# Nanobody substitutions at a helical surface of pyridoxamine 5'-phosphate oxidase

The nanobody covers a patch of helices, strands and a short loop on pyridoxamine 5'-phosphate oxidase from an unclassified Acidobacteriota bacterium. All structures and binding effects described here are computed, and none has been measured.

Target sequence: MIKQLSQEQSRELLRKCRIGRLGCIAGDEPYVVPVSYIFDGECAYMHSLPGHKIYAMRAHPRACLQVDEIEDDLRWKSVLAFGHYEEITNQDERARALAFLLSRFPQLTPVESFIVEDAGAPAPIVFRIRISRLTGICEGD

Starting nanobody: QVQLVESGGGLVQPGRSLRLSCAASGYTYDILSAAWYRQAPGKQRELVASIFEGDVTIYADSVKGRFTISRDNGKNTVYLQMNSLKPEDTAVYYCNVGIDTYWGQGTQVTVSS

The two are predicted to dock like this:
């Protein structure tokens, strides 16, 4: 039987998960990619190189983060977090958001580590989805 | 609605200690990210200390070894222990919960002979 998760249960799943699916509007098409994120109760924080999802969200900032926990076809939870893209450009704020990401992901990818430490490389784009609405569903006990 | 209220500021002599507190009333989630900033007269606001999930911390170079940020999620409170205070630590200190999400109104710290 499929049930709705409470807001609290939905936030708990967002806090627990580390990888989600970020949906955005790319012109007239939906565009979905996997992302690593950390959730602080209000926002999901991410970082990225410039690319299609960044350009799409700069043009149209509505986004949706989906996370799930699937044990099998009869036992699963899924949460959708709807919100708006906010690019973080203040130097101290960016450093704090990157440190927050590192608190969950202490070994960044080689590219991210290279960019953070290489003064000549483009700085990563740090952003958050400011979440305005959560919906959650589950099946099983 | 969330309100942050700082307390513990004041006038102290160099070398003394102060402990700042920031109570986050109405905040219904664990404080996973918090910071203290300060702003001296005529200067830009600067990050002093941050704390993240897993008690990961960062500090400004000027305060390392002297200041300690901490939190107590049972009391929805963030702290800044300030030891070996110097005149250059004189500023208004601001609490931040989240990353730029919620801000306090600030508490004055004055260190002078």
């Amino acid at each position: 039987m499929i049930k709705q998760l409470s807001q609290e249960q939905s936030r708990e799943l967002l806090r627990k998960c580390r990888i989600g699916r970020l949906g955005c509007i790319a012109g007239d098409e939906p565009y979905v990619v996997p992302v690593s994120y950390i959730f602080d109760g209000e926002c999901a924080y991410m970082h990225s190189l410039p690319g299609h999802k960044i350009y799409a969200m700069r043009a149209h900032p509505r986004a949706c983060l989906q996370v799930d926990e699937i044990e099998d076809d009869l036992r699963w939870k899924s949460v959708l977090a709807f919100g708006h893209y906010e690019e973080i450009t203040n130097q101290d704020e960016r450093a704090r958001a990157l440190a927050f990401l590192l608190s969950r992901f202490p070994q960044l990818t080689p590219v991210e580590s290279f960019i953070v430490e290489d003064a000549g490389a483009p700085a990563p784009i740090v952003f958050r989805i400011r979440i305005s609405r959560l919906t959650g569903i589950c099946e099983g006990d | 609605q969330v309100q942050l209220v700082e307390s513990g500021g004041g006038l102290v002599q160099p070398g003394r200690s102060l402990r700042l507190s920031c109570a986050a009333s109405g905040y219904t989630y664990d404080i996973l990210s918090a910071a203290w900033y300060r702003q001296a007269p005529g200067k830009q606001r600067e990050l002093v200390a941050s704390i993240f999930e897993g008690d990961v911390t960062i500090y400004a170079d000027s305060v390392k070894g002297r200041f300690t940020i901490s939190r107590d999620n049972g009391k929805n409170t963030v702290y800044l222990q300030m030891n070996s205070l110097k005149p250059e630590d004189t500023a208004v200190y601001y609490c931040n919960v989240g990353i730029d999400t919620y801000w306090g109104q600030g508490t004055q710290v004055t260190v002078s002979s």

Numbering is sequential along each chain, not by an antibody scheme. The target's helices present Arg11, Arg15, Arg96, Phe100 and Arg104, its strands Tyr45 and Arg128, and its loop the acidic Asp40 and Glu42. Each variant is built on and compared with the current lead, initially the starting nanobody.

## Asp30Gln and Ala35Asn

This pair is predicted to be unfavorable for binding. In CDR1, Asp30 forms a salt bridge with target Arg15, which neutral Gln30 only grazes. Asn35 largely loses the alanine's packing on target Arg96, and binder Ser50 loses its hydrogen bond to that arginine. Either change could be responsible.

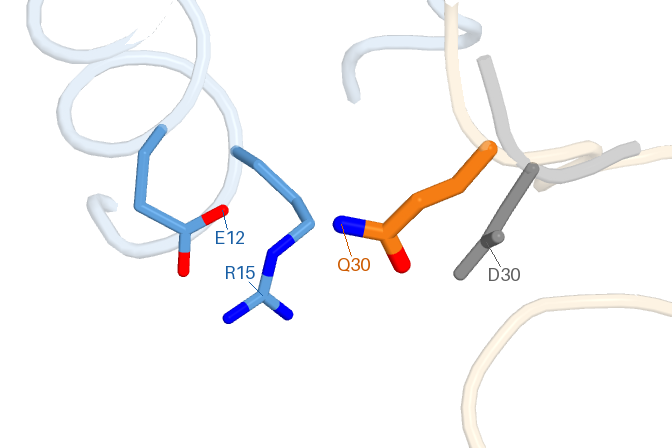
Asp30Gln beside target Glu12 and Arg15, with the old side chain gray, the new one orange and target residues blue, as in all close-ups. Each close-up shows one of several predicted models, with close polar atoms joined by dashes; some don't hold up in repeat predictions, and the text doesn't count them.

## Tyr102Leu

Modelled binding of this variant is weaker than that of the current lead. Tyr102 in CDR3 packs against target Glu42 and hydrogen-bonds to it. Leucine, shorter and without a hydroxyl, holds no lasting contact, which probably explains the loss.

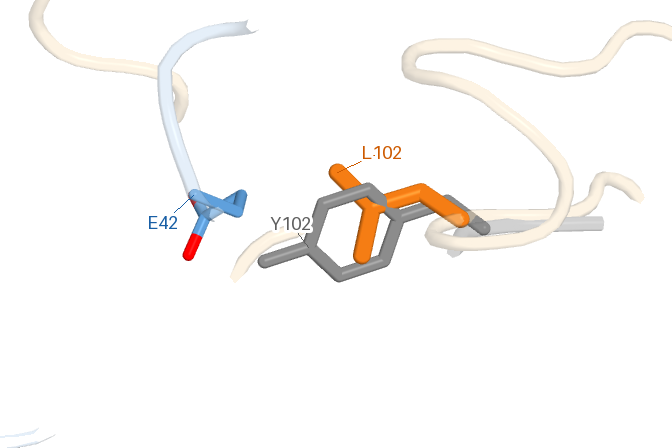
Tyr102Leu with target Glu42.

## Tyr29Phe and Gly98Asn

These substitutions make the nanobody bind more tightly in the prediction. Phe29 in CDR1 keeps the tyrosine's packing on target Arg11, Arg15, Phe39, Asp40 and Gly41, so the hydroxyl appears dispensable. In CDR3, Asn98 trades the glycine's backbone hydrogen bond to target Arg96 for packing on target Asp40. Neither can be credited alone, and both enter the current lead.

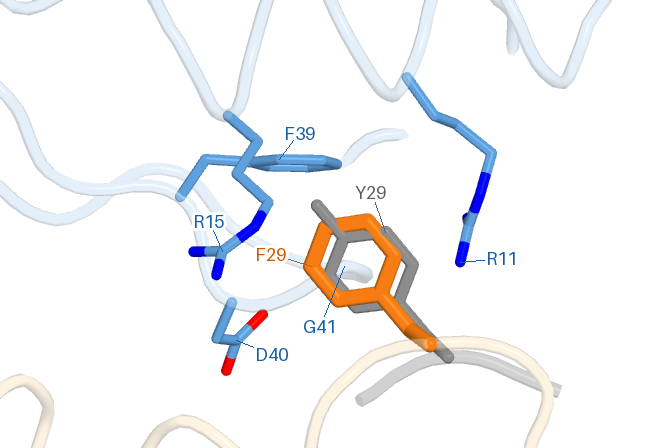
Tyr29Phe with target Arg11, Arg15, Phe39, Asp40 and Gly41.

## Ala35Glu and Ser50Trp

The computed effect is strongly unfavorable. Ala35 and CDR2 Ser50 are small residues touching target Arg96, the serine through a hydrogen bond. The variant has no reliable bound model, so crowding around the arginine is only a possible cause.

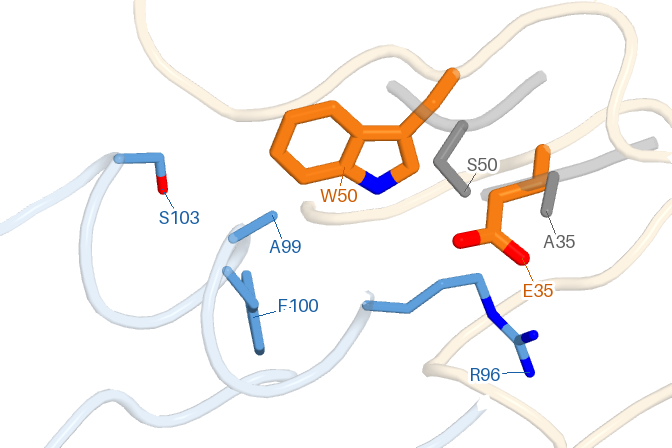
Ser50Trp and Ala35Glu with target Arg96, Ala99, Phe100 and Ser103.

## Ser50Leu and Glu53Thr

Predicted binding is far weaker than that of the current lead. Leucine lacks the hydroxyl that Ser50 offers target Arg96, and threonine lacks the charge that pairs CDR2 Glu53 with target Arg15 and Arg104 in the starting complex. The variant cannot be placed with confidence, leaving the cause unresolved.

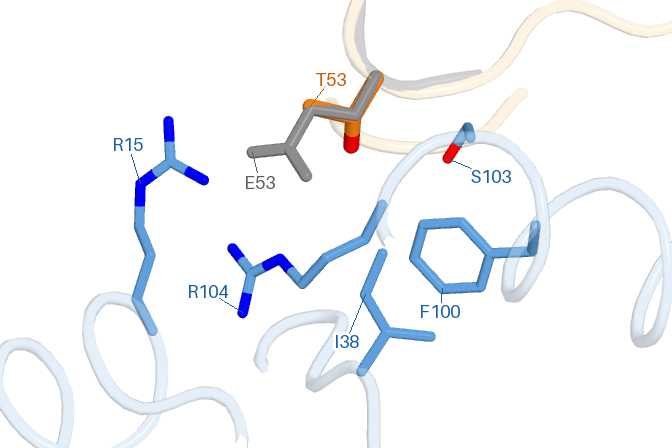
Glu53Thr, with the variant laid onto the earlier design's pose, beside target Arg15, Ile38, Phe100, Ser103 and Arg104.

## Asp100Asn

This substitution leaves expected affinity about the same. Asp100 in CDR3 lies against the like-charged target Glu93. Asparagine keeps the packing, removes the repulsion and hydrogen-bonds to target Arg96, but binder Ser33 loses its own bond to that arginine. The changes may cancel, and Asp100 stays.

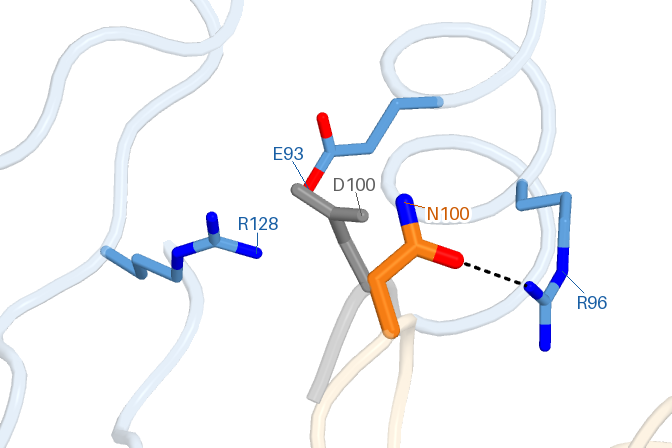
Asp100Asn with target Glu93, Arg96 and Arg128.

## Ile99Gly

The predicted effect is highly unfavorable. Ile99 in CDR3 packs among target Tyr45, Glu93, Arg96, Ala97 and Phe100, while its backbone hydrogen-bonds to target Arg128. Glycine yields no dependable complex, probably because it empties this pocket and loosens the loop.

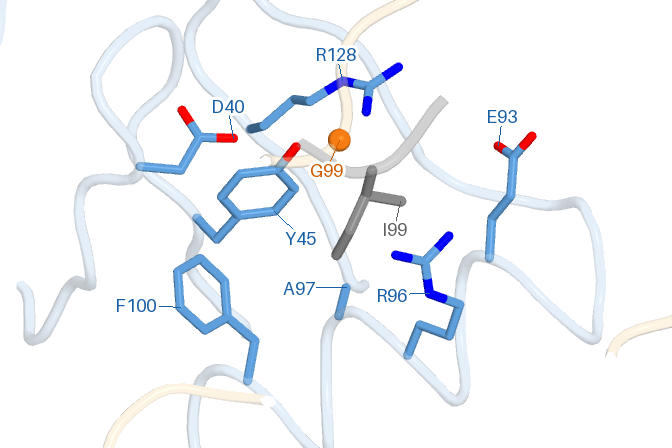
Ile99Gly, with the variant laid onto the earlier design's pose, beside target Asp40, Tyr45, Glu93, Arg96, Ala97, Phe100 and Arg128.

## Phe29Trp and Ala35Glu

This variant's computed binding is much weaker than the current lead's. The larger Trp29 reaches target Glu12 but leaves Phe39 and Asp40. Glu35 gains a salt bridge with target Arg96, while binder Ser33 and Ser50 lose their hydrogen bonds to it. A new charge pair may not repay the contacts displaced, although the two substitutions are not separated.

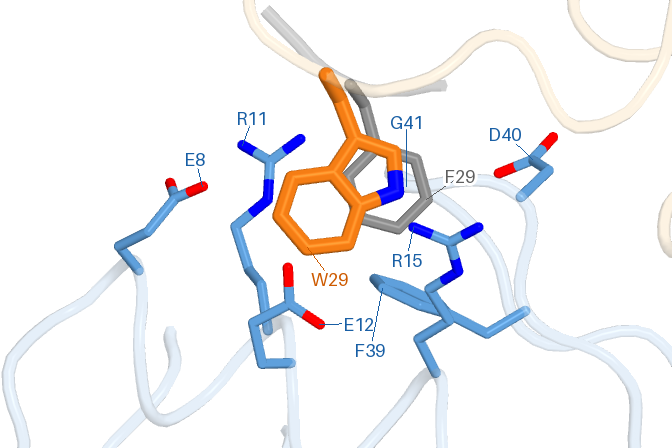
Phe29Trp with target Glu8, Arg11, Glu12, Arg15, Phe39, Asp40 and Gly41.

## Phe52Tyr

This substitution strengthens modelled binding. The CDR2 ring still packs on target Ala99 and Phe100, and the tyrosine now hydrogen-bonds to target Arg96. Binder Glu53 gains contacts with target Ile38 and Ser103, while Ala35 and Ser50 give up packing and a hydrogen bond, respectively, with target Arg96. Tyrosine seems to suit a spot where a nonpolar surface adjoins a charge, and it joins the current lead.

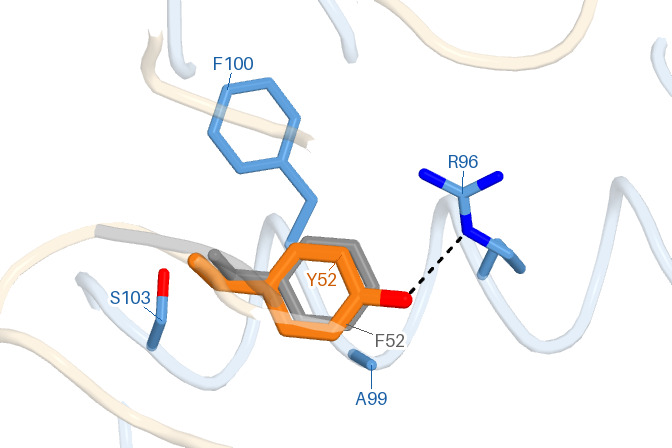
Phe52Tyr with target Arg96, Ala99, Phe100 and Ser103.

## Thr101Pro

The prediction is sharply unfavorable. Thr101 in CDR3 only skims target Glu42 and Arg130. Proline packs on target Glu93, and binder Asp100 shifts from there to target Arg128. These contacts do not explain so large a loss, though proline may distort the loop backbone.

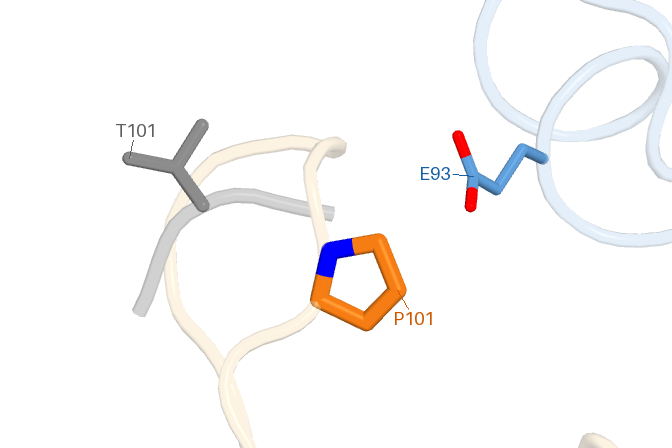
Thr101Pro, with the old binder laid onto the new pose, beside target Glu93.

## Ile99Val

Expected binding is on par with that of the current lead. Valine keeps the packing on target Tyr45, Glu93 and Arg96 and the backbone bond to Arg128, but no longer reaches Ala97 or Phe100. A smaller branched side chain apparently suffices. Ile99 is retained.

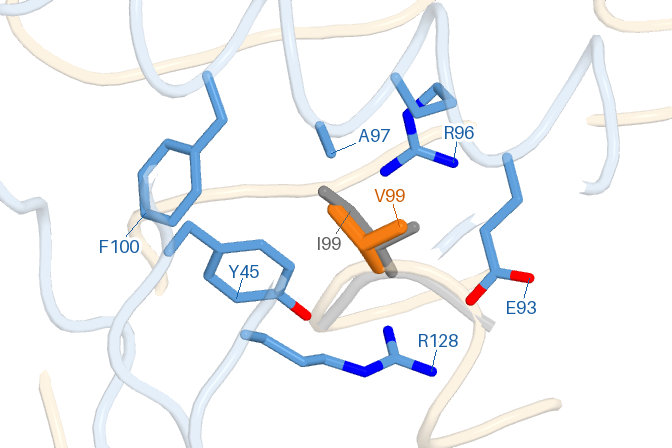
Ile99Val with target Tyr45, Glu93, Arg96, Ala97, Phe100 and Arg128.

## Asn98Ser

This substitution loosens predicted binding. Asn98 packs on target Asp40, whereas serine hydrogen-bonds to that residue's backbone and touches target Glu42. Binder Ile99 gains backbone bonds, but Tyr37 loses its bond to target Arg96 and Glu53 its bond to target Ser103. The cost may lie in these more distant changes.

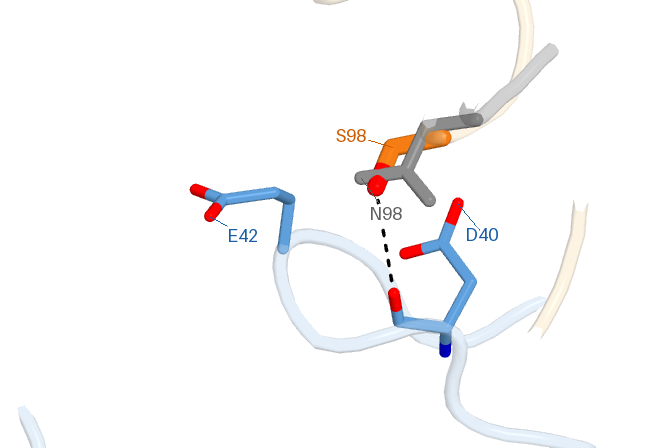
Asn98Ser with target Asp40 and Glu42.

## Tyr52Gly and Asn98Arg

The modelled effect is strongly unfavorable. Gly52 gives up the tyrosine's contacts with target Arg96, Ala99 and Phe100. Arg98 lies along the target's acidic loop and forms a salt bridge with Glu42, while binder Tyr27 loses its bond to the target Asp40 backbone. Removing the ring is a plausible cause, but the arginine's own effect is unknown.

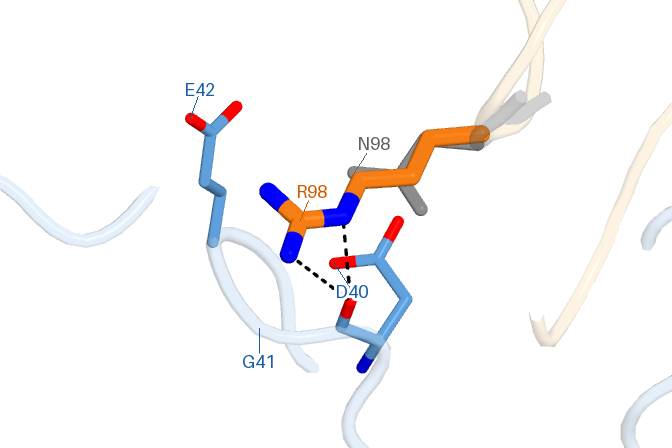
Asn98Arg with target Asp40, Gly41 and Glu42.

## Asn98Leu and Tyr102Met

Computed binding falls far below that of the current lead. Asn98 and Tyr102 contact target Asp40 and Glu42, respectively, and both replacements are nonpolar. No trustworthy bound model results, but leaving these carboxylates without polar neighbors may be costly.

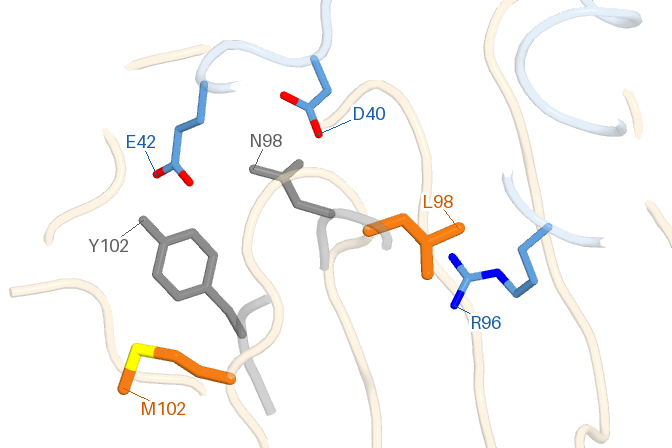
Asn98Leu and Tyr102Met, with the variant laid onto the earlier design's pose, beside target Asp40, Glu42 and Arg96.

## Ile99Phe

This substitution lowers predicted affinity. Phenylalanine packs on target Tyr45, Arg96, Ala97 and Phe100 but loses the Glu93 contact and the backbone bond to Arg128. New salt bridges from binder Asp100 to target Arg128 and Arg130 do not compensate. Taken with glycine and valine, this suggests a pocket best filled by a medium-sized aliphatic group.

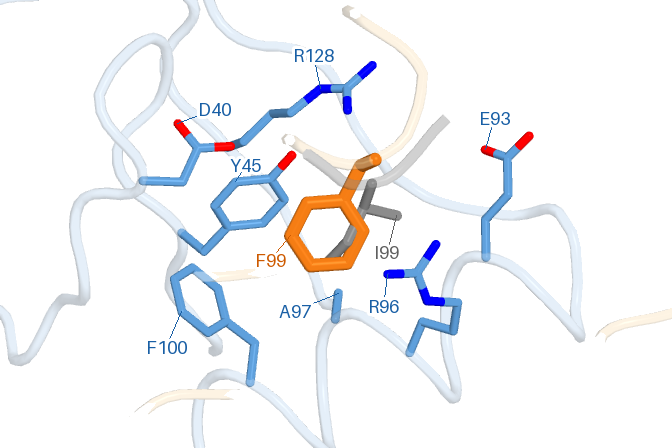
Ile99Phe with target Asp40, Tyr45, Glu93, Arg96, Ala97, Phe100 and Arg128.

## Phe29Ser and Glu53Arg

The expected effect is very unfavorable. Ser29 retains only glancing contact with target Arg15 and Asp40 in place of the ring's broad packing. Arg53 replaces a salt bridge to target Arg104 with like-charge proximity, and binder Asp30 loses its salt bridge to target Arg15. Both substitutions plausibly contribute.

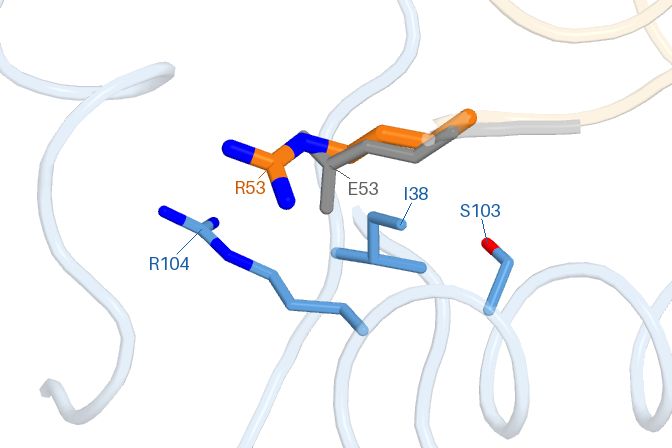
Glu53Arg with target Ile38, Ser103 and Arg104.

## Final design

The best design carries Tyr29Phe, Phe52Tyr and Gly98Asn. It is predicted to bind far better than the starting nanobody, with a confidently modelled interface.

Final sequence: QVQLVESGGGLVQPGRSLRLSCAASGYTFDILSAAWYRQAPGKQRELVASIYEGDVTIYADSVKGRFTISRDNGKNTVYLQMNSLKPEDTAVYYCNVNIDTYWGQGTQVTVSS

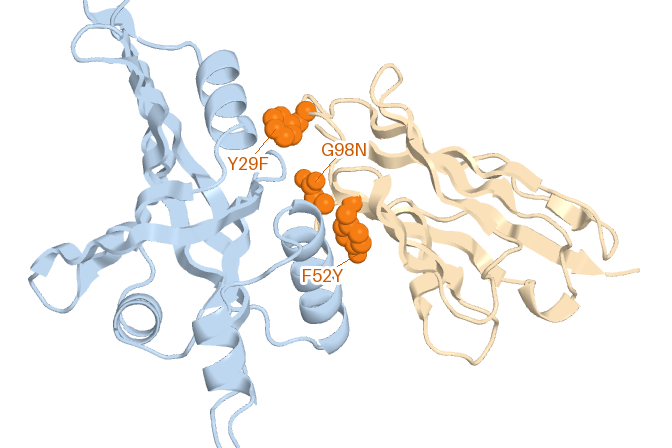
The whole final complex, with the target pale blue, the binder pale orange and side chains that differ from the start as orange spheres.

## What the target wants from a binder

The predictions favor a binder that surrounds target Arg96 with neutral hydrogen-bonding groups, here Ser33, Tyr37, Tyr52 and Asn96. Packing rests on binder Phe29 between target Arg15 and Phe39, Tyr52 over target Ala99 and Phe100, and isoleucine or valine at binder position 99 beside target Tyr45. Binder Asp30 and Glu53 supply the acids facing target Arg15 and Arg104, while Asn98 and Tyr102 meet the target's acidic loop. Binder position 100 accepts aspartate or asparagine.

The predictions disfavor glycine or phenylalanine at binder position 99, serine at 98, proline at 101 and leucine at 102. On evidence from paired substitutions only, they also argue against enlarging binder residues 35 and 50, resizing the ring at 29, removing the ring at 52, and neutralizing or reversing the acids at 30 and 53.